User: A tryptophan in a surface loop stands out on this Bet v1-like protein from Massarineae. How does the starting nanobody meet it? The sequences are numbered straight along each chain, not by an antibody scheme.
Target: MVELHPIQDPSTADWSRPITYADYNKLLKGFMPQDMDDRWVCVADTPDAEGKAVVHVARSWTGNEQMSFTIEAGNPNETERNDWGKITSITWRSEEPGEGQIPKEKAQERAVNFCRHLMGCKMENA
Starting nanobody: QVQLQESGGGVVGPGGSLRLACAFSGRISNIKVMAWFRQTPGEERDFVAAIRMSDSGTSYGDFVEGRFTITRDNAKNTVNLQMNFLKPEDTADYYCAASENFFGVSPDTYWGQGTQVTVSS

Here is the predicted structure of the unmutated complex.
Amino acid sequence: MVELHPIQDPSTADWSRPITYADYNKLLKGFMPQDMDDRWVCVADTPDAEGKAVVHVARSWTGNEQMSFTIEAGNPNETERNDWGKITSITWRSEEPGEGQIPKEKAQERAVNFCRHLMGCKMENA
Amino acid sequence: QVQLQESGGGVVGPGGSLRLACAFSGRISNIKVMAWFRQTPGEERDFVAAIRMSDSGTSYGDFVEGRFTITRDNAKNTVNLQMNFLKPEDTADYYCAASENFFGVSPDTYWGQGTQVTVSS
């Protein structure tokens, strides 16, 4: 069981980023740390009937959520399309010590990096 | 149920040293990792060091830069943090943590009350 604590100083923005069927499923799988050097955890909510889910990114140990983003499934009969699903929203900690206000574009870049490096997504769509 | 008690905090000048201790008790047989975190007011707890209970393997936060050493004493059920070459930015509350898993996620993680370290410039 994973307990998360709400994002501090949250900002939310719309995002329209296509993702493949393969990446959507990798995001649903998330990322659980495997040893003490893994300092992040990624957990997706159970998708609703329409395939919409929120993916949460938190620090391991503390459970402090730093970011979340909403994914939406595409047509289940058209899984070969490169633009099958999409990311539609991002929420992030908008102010961090020593960095000031964090703009949406930086948060999106960080989200893509989490998808690639923690969850194994390709994230080749732009 | 696991109890953690930190000790060894205090005030020291720049370049000085302190040794923190964390005594752990209770149902400790399931603990896989012990760790130290630190926190300044208004900020989130920051990872300092961890030690794996099975083989004493260690991991450190980047800011440690070789200045701190985590060790364990099985006879005393303590985990210690030796802090050398202390800097003013090391000023924080230091917390001991214990986890029944390798990744520290609640509810399998326990926290102590903290011990204050102040490095005066």
């Amino acid at each position: 069981m994973v307990e998360l604590h709400p994002i501090q100083d949250p900002s939310t923005a719309d995002w329209s980023r296509p993702i493949t069927y393969a990446d959507y499923n990798k995001l649903l799988k998330g990322f659980m740390p495997q040893d003490m050097d893994d300092r992040w955890v990624c957990v997706a909510d159970t998708p609703d009937a329409e395939g919409k889910a929120v993916v949460h990114v938190a620090r391991s140990w503390t459970g402090n959520e730093q970011m979340s983003f909403t994914i939406e499934a595409g047509n289940p009969n058209e899984t070969e399309r490169n633009d099958w699903g999409k990311i539609t929203s991002i929420t992030w900690r908008s102010e961090e010590p020593g960095e000031g206000q964090i703009p949406k574009e930086k948060a999106q870049e960080r989200a893509v990096n989490f998808c690639r490096h923690l969850m194994g997504c390709k994230m080749e769509n732009a | 149920q696991v109890q953690l008690q930190e000790s060894g905090g205090g005030v020291v000048g720049p370049g000085g040293s302190l040794r923190l201790a964390c005594a752990f008790s209770g149902r400790i047989s399931n603990i896989k990792v012990m760790a130290w975190f630190r926190q300044t007011p208004g900020e989130e707890r920051d990872f300092v060091a961890a030690i794996r209970m099975s083989d004493s393997g260690t991991s450190y936060g980047d800011f440690v830069e070789g200045r701190f050493t985590i060790t364990r004493d099985n006879a005393k059920n303590t985990v210690n943090l030796q802090m050398n070459f202390l800097k003013p930015e090391d000023t924080a509350d230091y917390y001991c943590a214990a986890s029944e898993n390798f990744f520290g996620v609640s509810p399998d993680t326990y926290w102590g009350q903290g011990t204050q370290v102040t490095v005066s410039s």

Reply: That tryptophan is the target's Trp61, and much of the binder gathers around it: Val33 and Ala35 from CDR1, framework Phe37 and Trp111, and Ala97, Ser99 and Thr109 from CDR3. A second patch centers on the target's Met36, flanked by Asp35 and Asp37, where CDR2 sits. At the edge, the binder's Glu44 forms a salt bridge with the target's Arg93. The structures are computed, and each effect reported here rests on how a structure prediction model scores the interface, not on a measurement. Whether any of these designs really binds is unknown.

User: Take CDR3 first. What does S106I do?

Reply: Ser106 lightly touches the target's Met1, Val2 and Glu3. The replacement leaves the prediction essentially level, so the working design keeps Ser106. Ile106 shifts to a slight contact with Met32. Trading one weak contact for another probably explains the flat result.

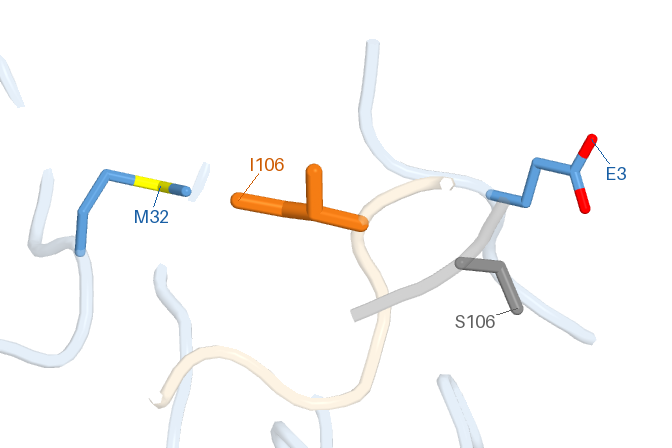
S106I in close-up, with the old side chain in gray, the new one in orange, and the target's Glu3 and Met32 in blue. Each close-up shows one of several predicted models, with close polar atoms joined by dashes; the text goes by what most predictions agree on, which may be fewer bonds.

User: And next door, V105A?

Reply: Val105, also in CDR3, rests against the target's Val2 and Ser60. With alanine there, the modelled interface improves, and Ala105 enters the working design. The new side chain only skims Val2, Ser60 and Trp61, so added contact can't be the reason. Perhaps the smaller residue simply fits better, but the contacts don't settle it.

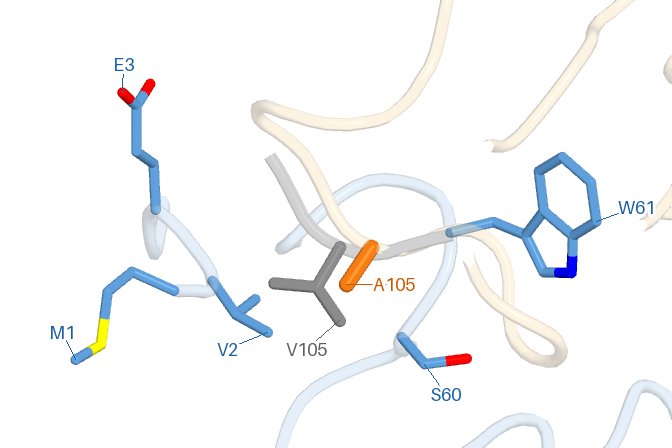
V105A beside the target's Met1, Val2, Glu3, Ser60 and Trp61.

User: With Ala105 in place, what about D108Y, further along CDR3?

Reply: Asp108 has no steady contact with the target. The tyrosine version comes out ahead in the prediction and is carried forward. Tyr108 lightly touches Trp61, while the binder's Phe47 now rests on that tryptophan and Arg45 gains a backbone hydrogen bond to Asn64. An aromatic side chain likely suits the neighborhood of Trp61 better than a charged one.

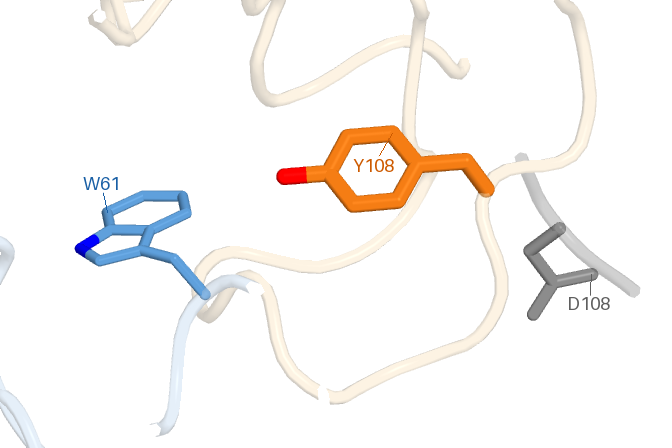
D108Y near the target's Trp61, with the old binder laid onto the new pose.

User: Move to CDR2. Gly57 lies close to acidic residues, so how does G57K fare?

Reply: Gly57 makes only slight contact with the target's Met36. The step ends in a tie, and glycine stays. Lys57 does lie along Met36 and form a salt bridge with Asp37, as opposite charges would suggest. Elsewhere, though, Ser59 loses its hydrogen bond to the backbone of Met36, which may offset the gain.

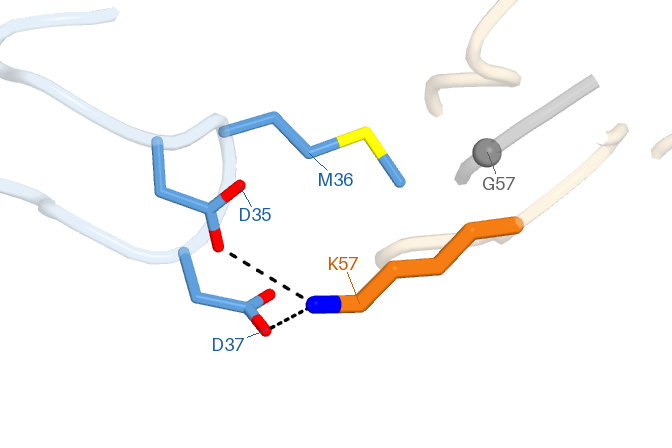
G57K facing the target's Asp35, Met36 and Asp37.

User: What of Ser59 itself, replaced in S59T?

Reply: In the working design, Ser59 sits against the target's Met36 and Trp61, and its side chain hydrogen-bonds to Arg39 and to the backbone of Met36. S59T scores above it, so Thr59 is carried forward. Threonine stays against Met36 and hydrogen-bonds to both Asp37 and Arg39. It keeps the hydroxyl and adds a methyl group, a plausible match for a site that is part polar, part greasy.

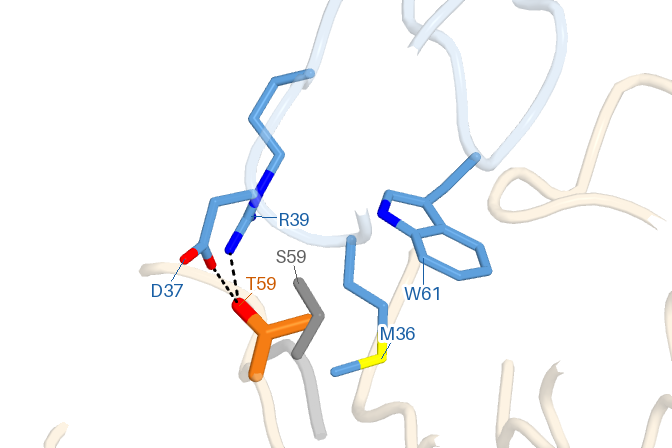
S59T among the target's Met36, Asp37, Arg39 and Trp61.

User: Now back to CDR3 for P107K.

Reply: Pro107 rests on the target's Met1 and Glu3. Swapping it for lysine makes no real difference to the score, and proline remains. Lys107 only grazes Met1 and forms no salt bridge with Glu3. Tyr108 gains a hydrogen bond to the backbone of Trp61, but other CDR3 contacts with Ser60 disappear, so gains and losses may cancel.

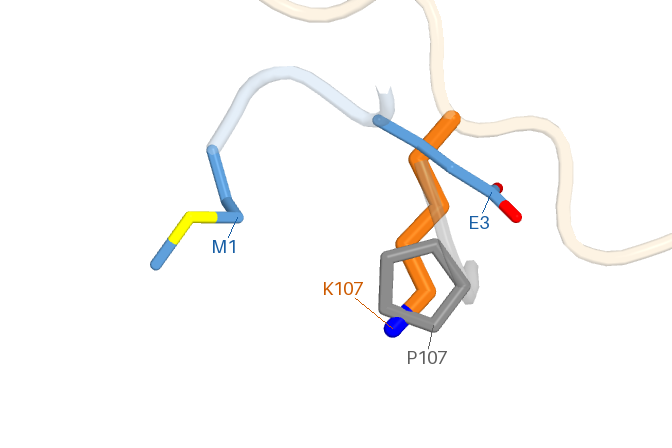
P107K by the target's Met1 and Glu3, with the old binder laid onto the new pose.

User: Does G57K behave differently now that Thr59 is present?

Reply: Gly57 still has just a faint contact with Met36. Again the outcome is a draw, and the working design is unchanged. This time Lys57 forms salt bridges with both Asp35 and Asp37 and lies against Met36. Such surface charge pairs may add little because the lysine must give up water to form them.

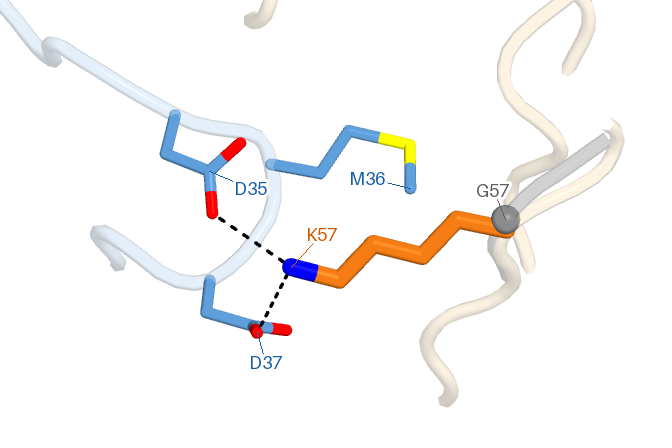
G57K, tried beside Thr59, with the target's Asp35, Met36 and Asp37.

User: What if Ser106 loses its side chain altogether, through S106G?

Reply: Here Ser106 has slight contacts with the target's Met1 and Glu3. Its removal hardly registers in the prediction, so serine stays. Gly106 keeps a trace of contact with Met1. There was little for the side chain to lose, which fits the result.

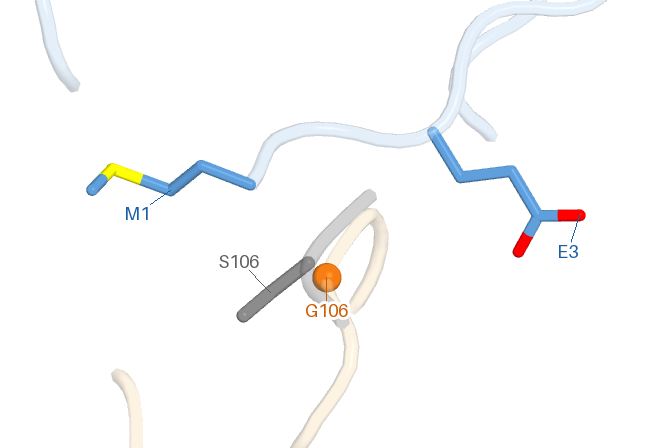
S106G next to the target's Met1 and Glu3.

User: Thr59 sits near Trp61. Would an aromatic ring, T59F, be accepted?

Reply: Thr59 touches Met36 and hydrogen-bonds to Asp37 and Arg39. With phenylalanine, the modelled interface deteriorates sharply, and the replacement is dropped. Phe59 reaches Met36, Asp37 and Trp61, but both hydrogen bonds are gone. More ring contact apparently doesn't pay for leaving polar partners unsatisfied.

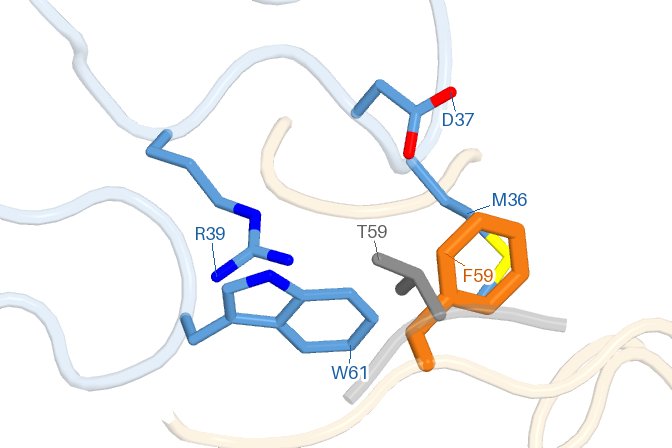
T59F with the target's Met36, Asp37, Arg39 and Trp61.

User: Arg52, also in CDR2, lies over Met36. Could R52M do the same job?

Reply: Arg52 does rest on the target's Met36, and so does Met52. Even so, R52M falls far below the working design, and arginine is kept. Since the direct contact survives, the likelier loss is the positive charge, close to Asp35 and Asp37.

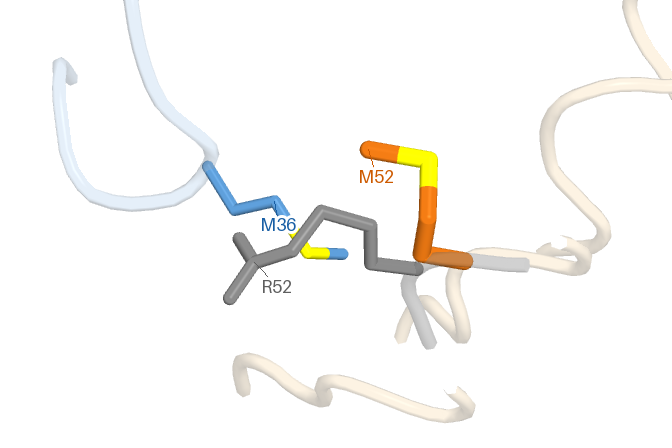
R52M against the target's Met36.

User: Next come two replacements together, T59I and G104A. What do they change?

Reply: Thr59 has the contacts already described, and Gly104, in CDR3, shares a backbone-to-backbone hydrogen bond with the target's Ser60. The pair comes out behind in the prediction and is not kept. Ile59 rests on Met36 and Trp61 without hydrogen bonds, and Ala104 leans on Trp61 without the link to Ser60. Lost polar contacts may explain the drop, but this step can't divide the blame.

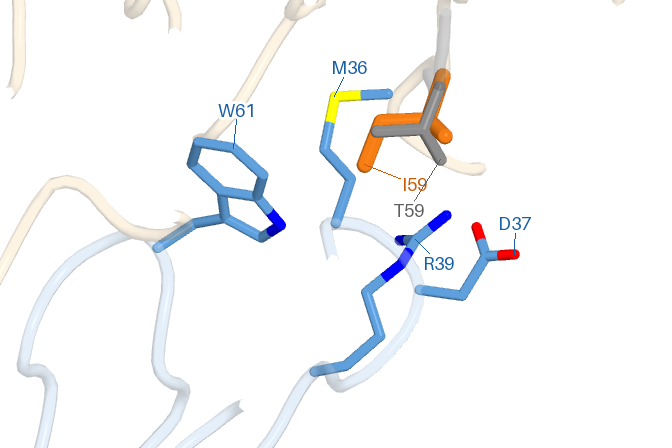
T59I at the target's Met36, Asp37, Arg39 and Trp61.

User: What if the two lysines, G57K and P107K, are introduced together?

Reply: Gly57 grazes Met36, while Pro107 rests on Met1 and Glu3. Together the lysines score above the working design, and both are carried forward. Lys57 lies against Met36, Lys107 lightly touches Met1 and Glu3, and Ser106 now hydrogen-bonds to the backbones of Glu3 and Ser60. Each lysine alone, in this same background, made no difference, so the gain belongs to the pair. Added positive charge near an acidic surface may help, though the contacts don't prove it.

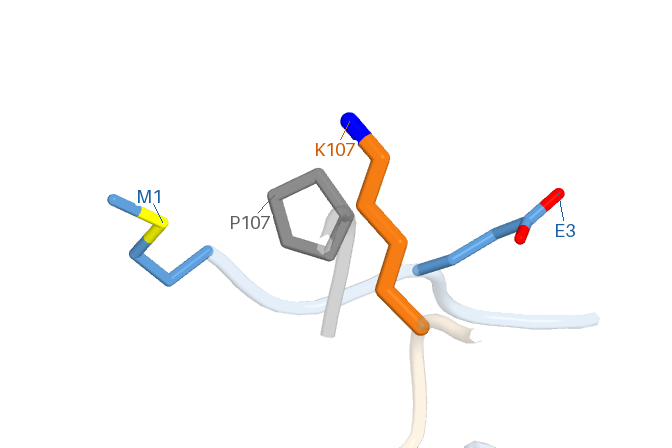
P107K, from the paired lysine step, with the target's Met1 and Glu3.

User: On that design, what do S106G and Y108M do together?

Reply: Ser106 now has those two hydrogen bonds, and Tyr108's side chain bonds to the backbone of Trp61. Even so, the double replacement lands level with the working design, which stays put. Gly106 keeps the backbone bond to Ser60, and Met108 lightly touches Trp61. The side-chain hydrogen bonds that vanish may therefore be worth little here, or their loss may be offset by Lys57's new salt bridge with Asp37.

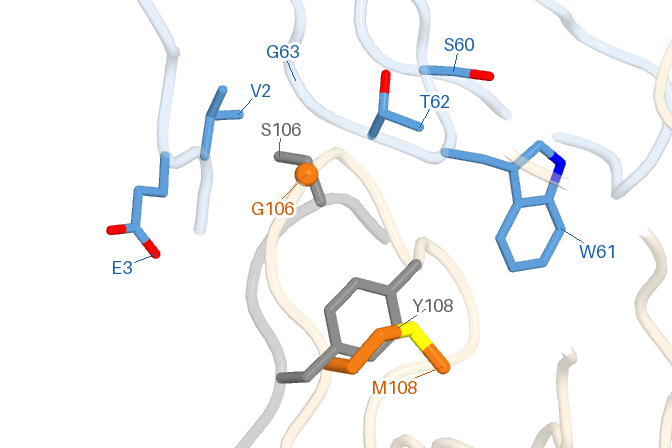
S106G and Y108M around the target's Val2, Glu3, Ser60, Trp61, Thr62 and Gly63.

User: Try N101L with G104S, both in CDR3.

Reply: Asn101 has a faint contact with Met1, and Gly104 now lightly touches Pro33, Ser60 and Trp61. This combination scores below the working design and is set aside. Leu101 has no steady contact. Ser104 rests on Trp61 and hydrogen-bonds to its backbone, but the target bonds of Ser106 and Tyr108 are lost. A side chain at 104 may disturb the loop, though the step doesn't isolate it.

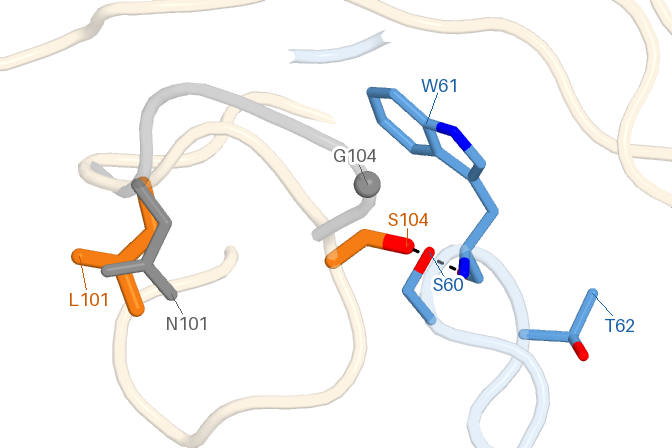
G104S and N101L, with the target's Ser60, Trp61 and Thr62 and the old binder laid onto the new pose.

User: And T58I with G104T?

Reply: Thr58, in CDR2, skims Met36, and Gly104 is as before. The modelled interface deteriorates, so neither is adopted. Ile58 still skims Met36. Thr104 gains hydrogen bonds to Ser60 and Trp61, yet Ser106 loses its own and Thr59 loses the one to Asp37. New bonds at 104 may come at its neighbors' expense, but two changes are mixed here.

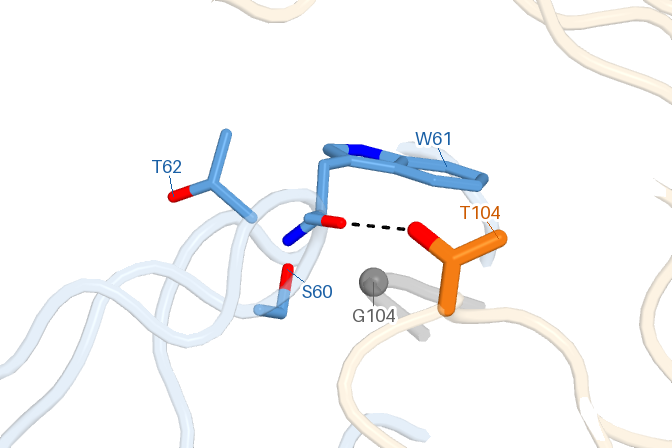
G104T near the target's Ser60, Trp61 and Thr62, with the old binder laid onto the new pose.

User: What about a larger ring at 59, T59W, along with S106H?

Reply: Thr59 touches Met36 and Trp61 and hydrogen-bonds to Asp37 and Arg39; Ser106 bonds to Glu3 and Ser60. The pair comes out far behind, and the working design stands. Trp59 keeps the bond to Asp37 but not the one to Arg39, while His106 rests on Val2 and still bonds to Ser60. Arg52 also loses its place on Met36. The bulk of Trp59 is a reasonable suspect, not an isolated cause.

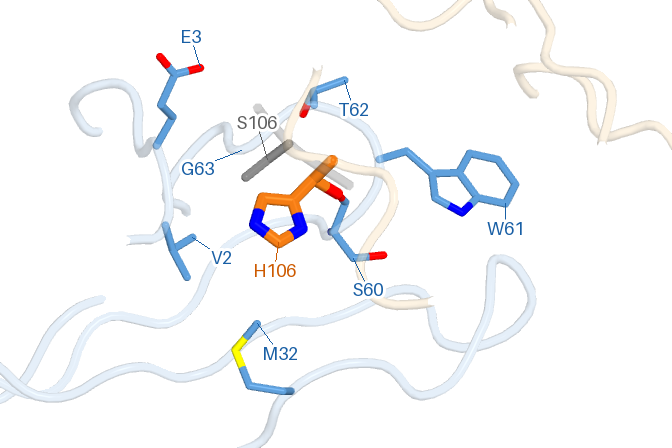
S106H with the target's Val2, Glu3, Met32, Ser60, Trp61, Thr62 and Gly63.

User: Can G104A be tested on its own?

Reply: Yes: Gly104 has only light contacts with Pro33, Ser60 and Trp61. By itself, alanine scores below glycine and is not kept. Ala104 still grazes Ser60 and Trp61, but the hydrogen bonds of Ser106 and Tyr108 disappear. Even one methyl group may limit the freedom this loop needs.

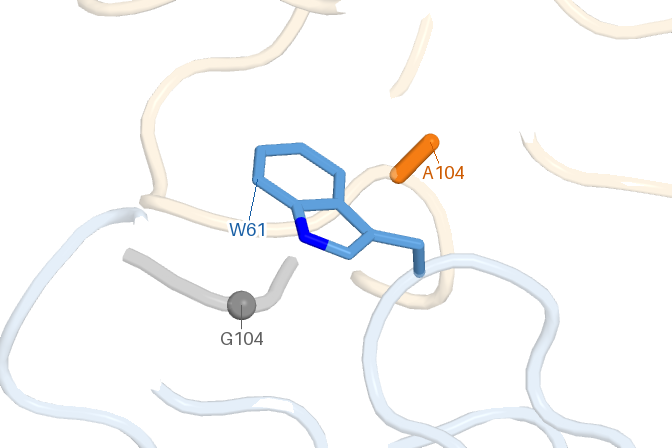
G104A by the target's Trp61, with the old binder laid onto the new pose.

User: And a big greasy side chain there, G104L, to cover Trp61?

Reply: Starting from the same light glycine contacts, leucine also comes out behind, and Gly104 remains. Leu104 does rest on Trp61, but the same Ser106 and Tyr108 bonds are missing. Extra greasy contact seems not to repay the loss of glycine.

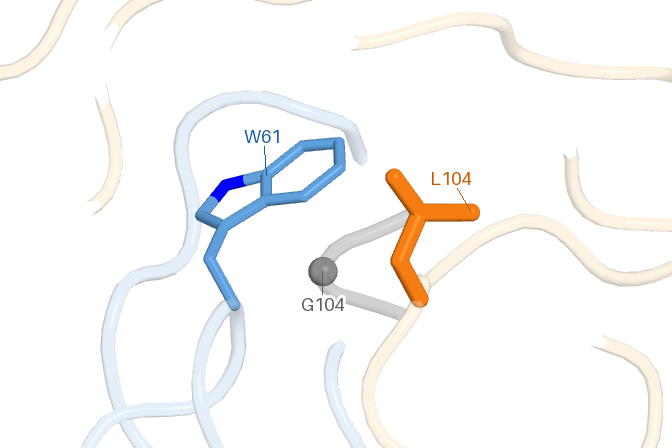
G104L against the target's Trp61, with the old binder laid onto the new pose.

User: Which design is best overall, then?

Reply: It is the one with the paired lysines, carrying G57K, S59T, V105A, P107K and D108Y. It scores far above the starting design, and the model is confident in its predicted interface.
Best design: QVQLQESGGGVVGPGGSLRLACAFSGRISNIKVMAWFRQTPGEERDFVAAIRMSDSKTTYGDFVEGRFTITRDNAKNTVNLQMNFLKPEDTADYYCAASENFFGASKYTYWGQGTQVTVSS

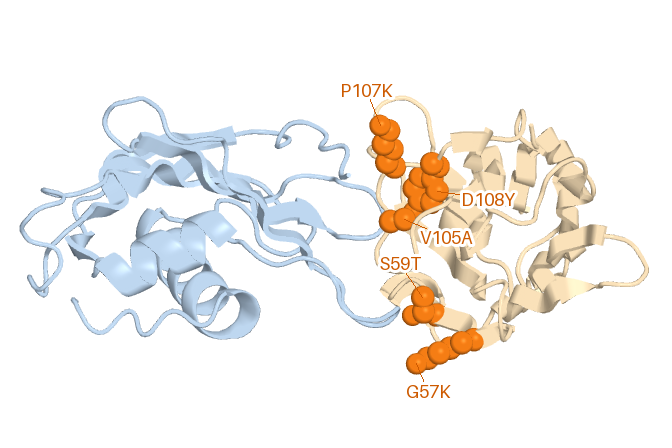
The whole complex, with the target in pale blue, the binder in pale orange, and the side chains that differ from the start as orange spheres.

User: So what does this target want from a binder?

Reply: Around Met36, Asp37 and Arg39, the predictions favor a small side chain with a hydroxyl at 59, threonine over serine. Phenylalanine alone is strongly disfavored; isoleucine and tryptophan also fell behind, though each came with another change. Arginine should stay at 52, since methionine kept the contact but not the score.

Near Trp61, they favor glycine at 104: alanine and leucine each lost ground alone, and serine and threonine did so in pairs. Alanine beats valine at 105. At 108, tyrosine beats aspartate, and methionine held level when paired with S106G. Position 106 is forgiving of isoleucine or glycine; histidine was seen only beside T59W, so it remains unjudged.

Lysines at 57 and 107 are favored together, not singly. In the framework, Glu44 pairs with Arg93 and Phe47 rests on Trp61. Neither was varied, so keeping an acid and an aromatic there is sensible but untested.

The main things to avoid are bulk at 59 that gives up hydrogen bonds, loss of the positive charge at 52, and any side chain at 104, even one that adds contact with Trp61.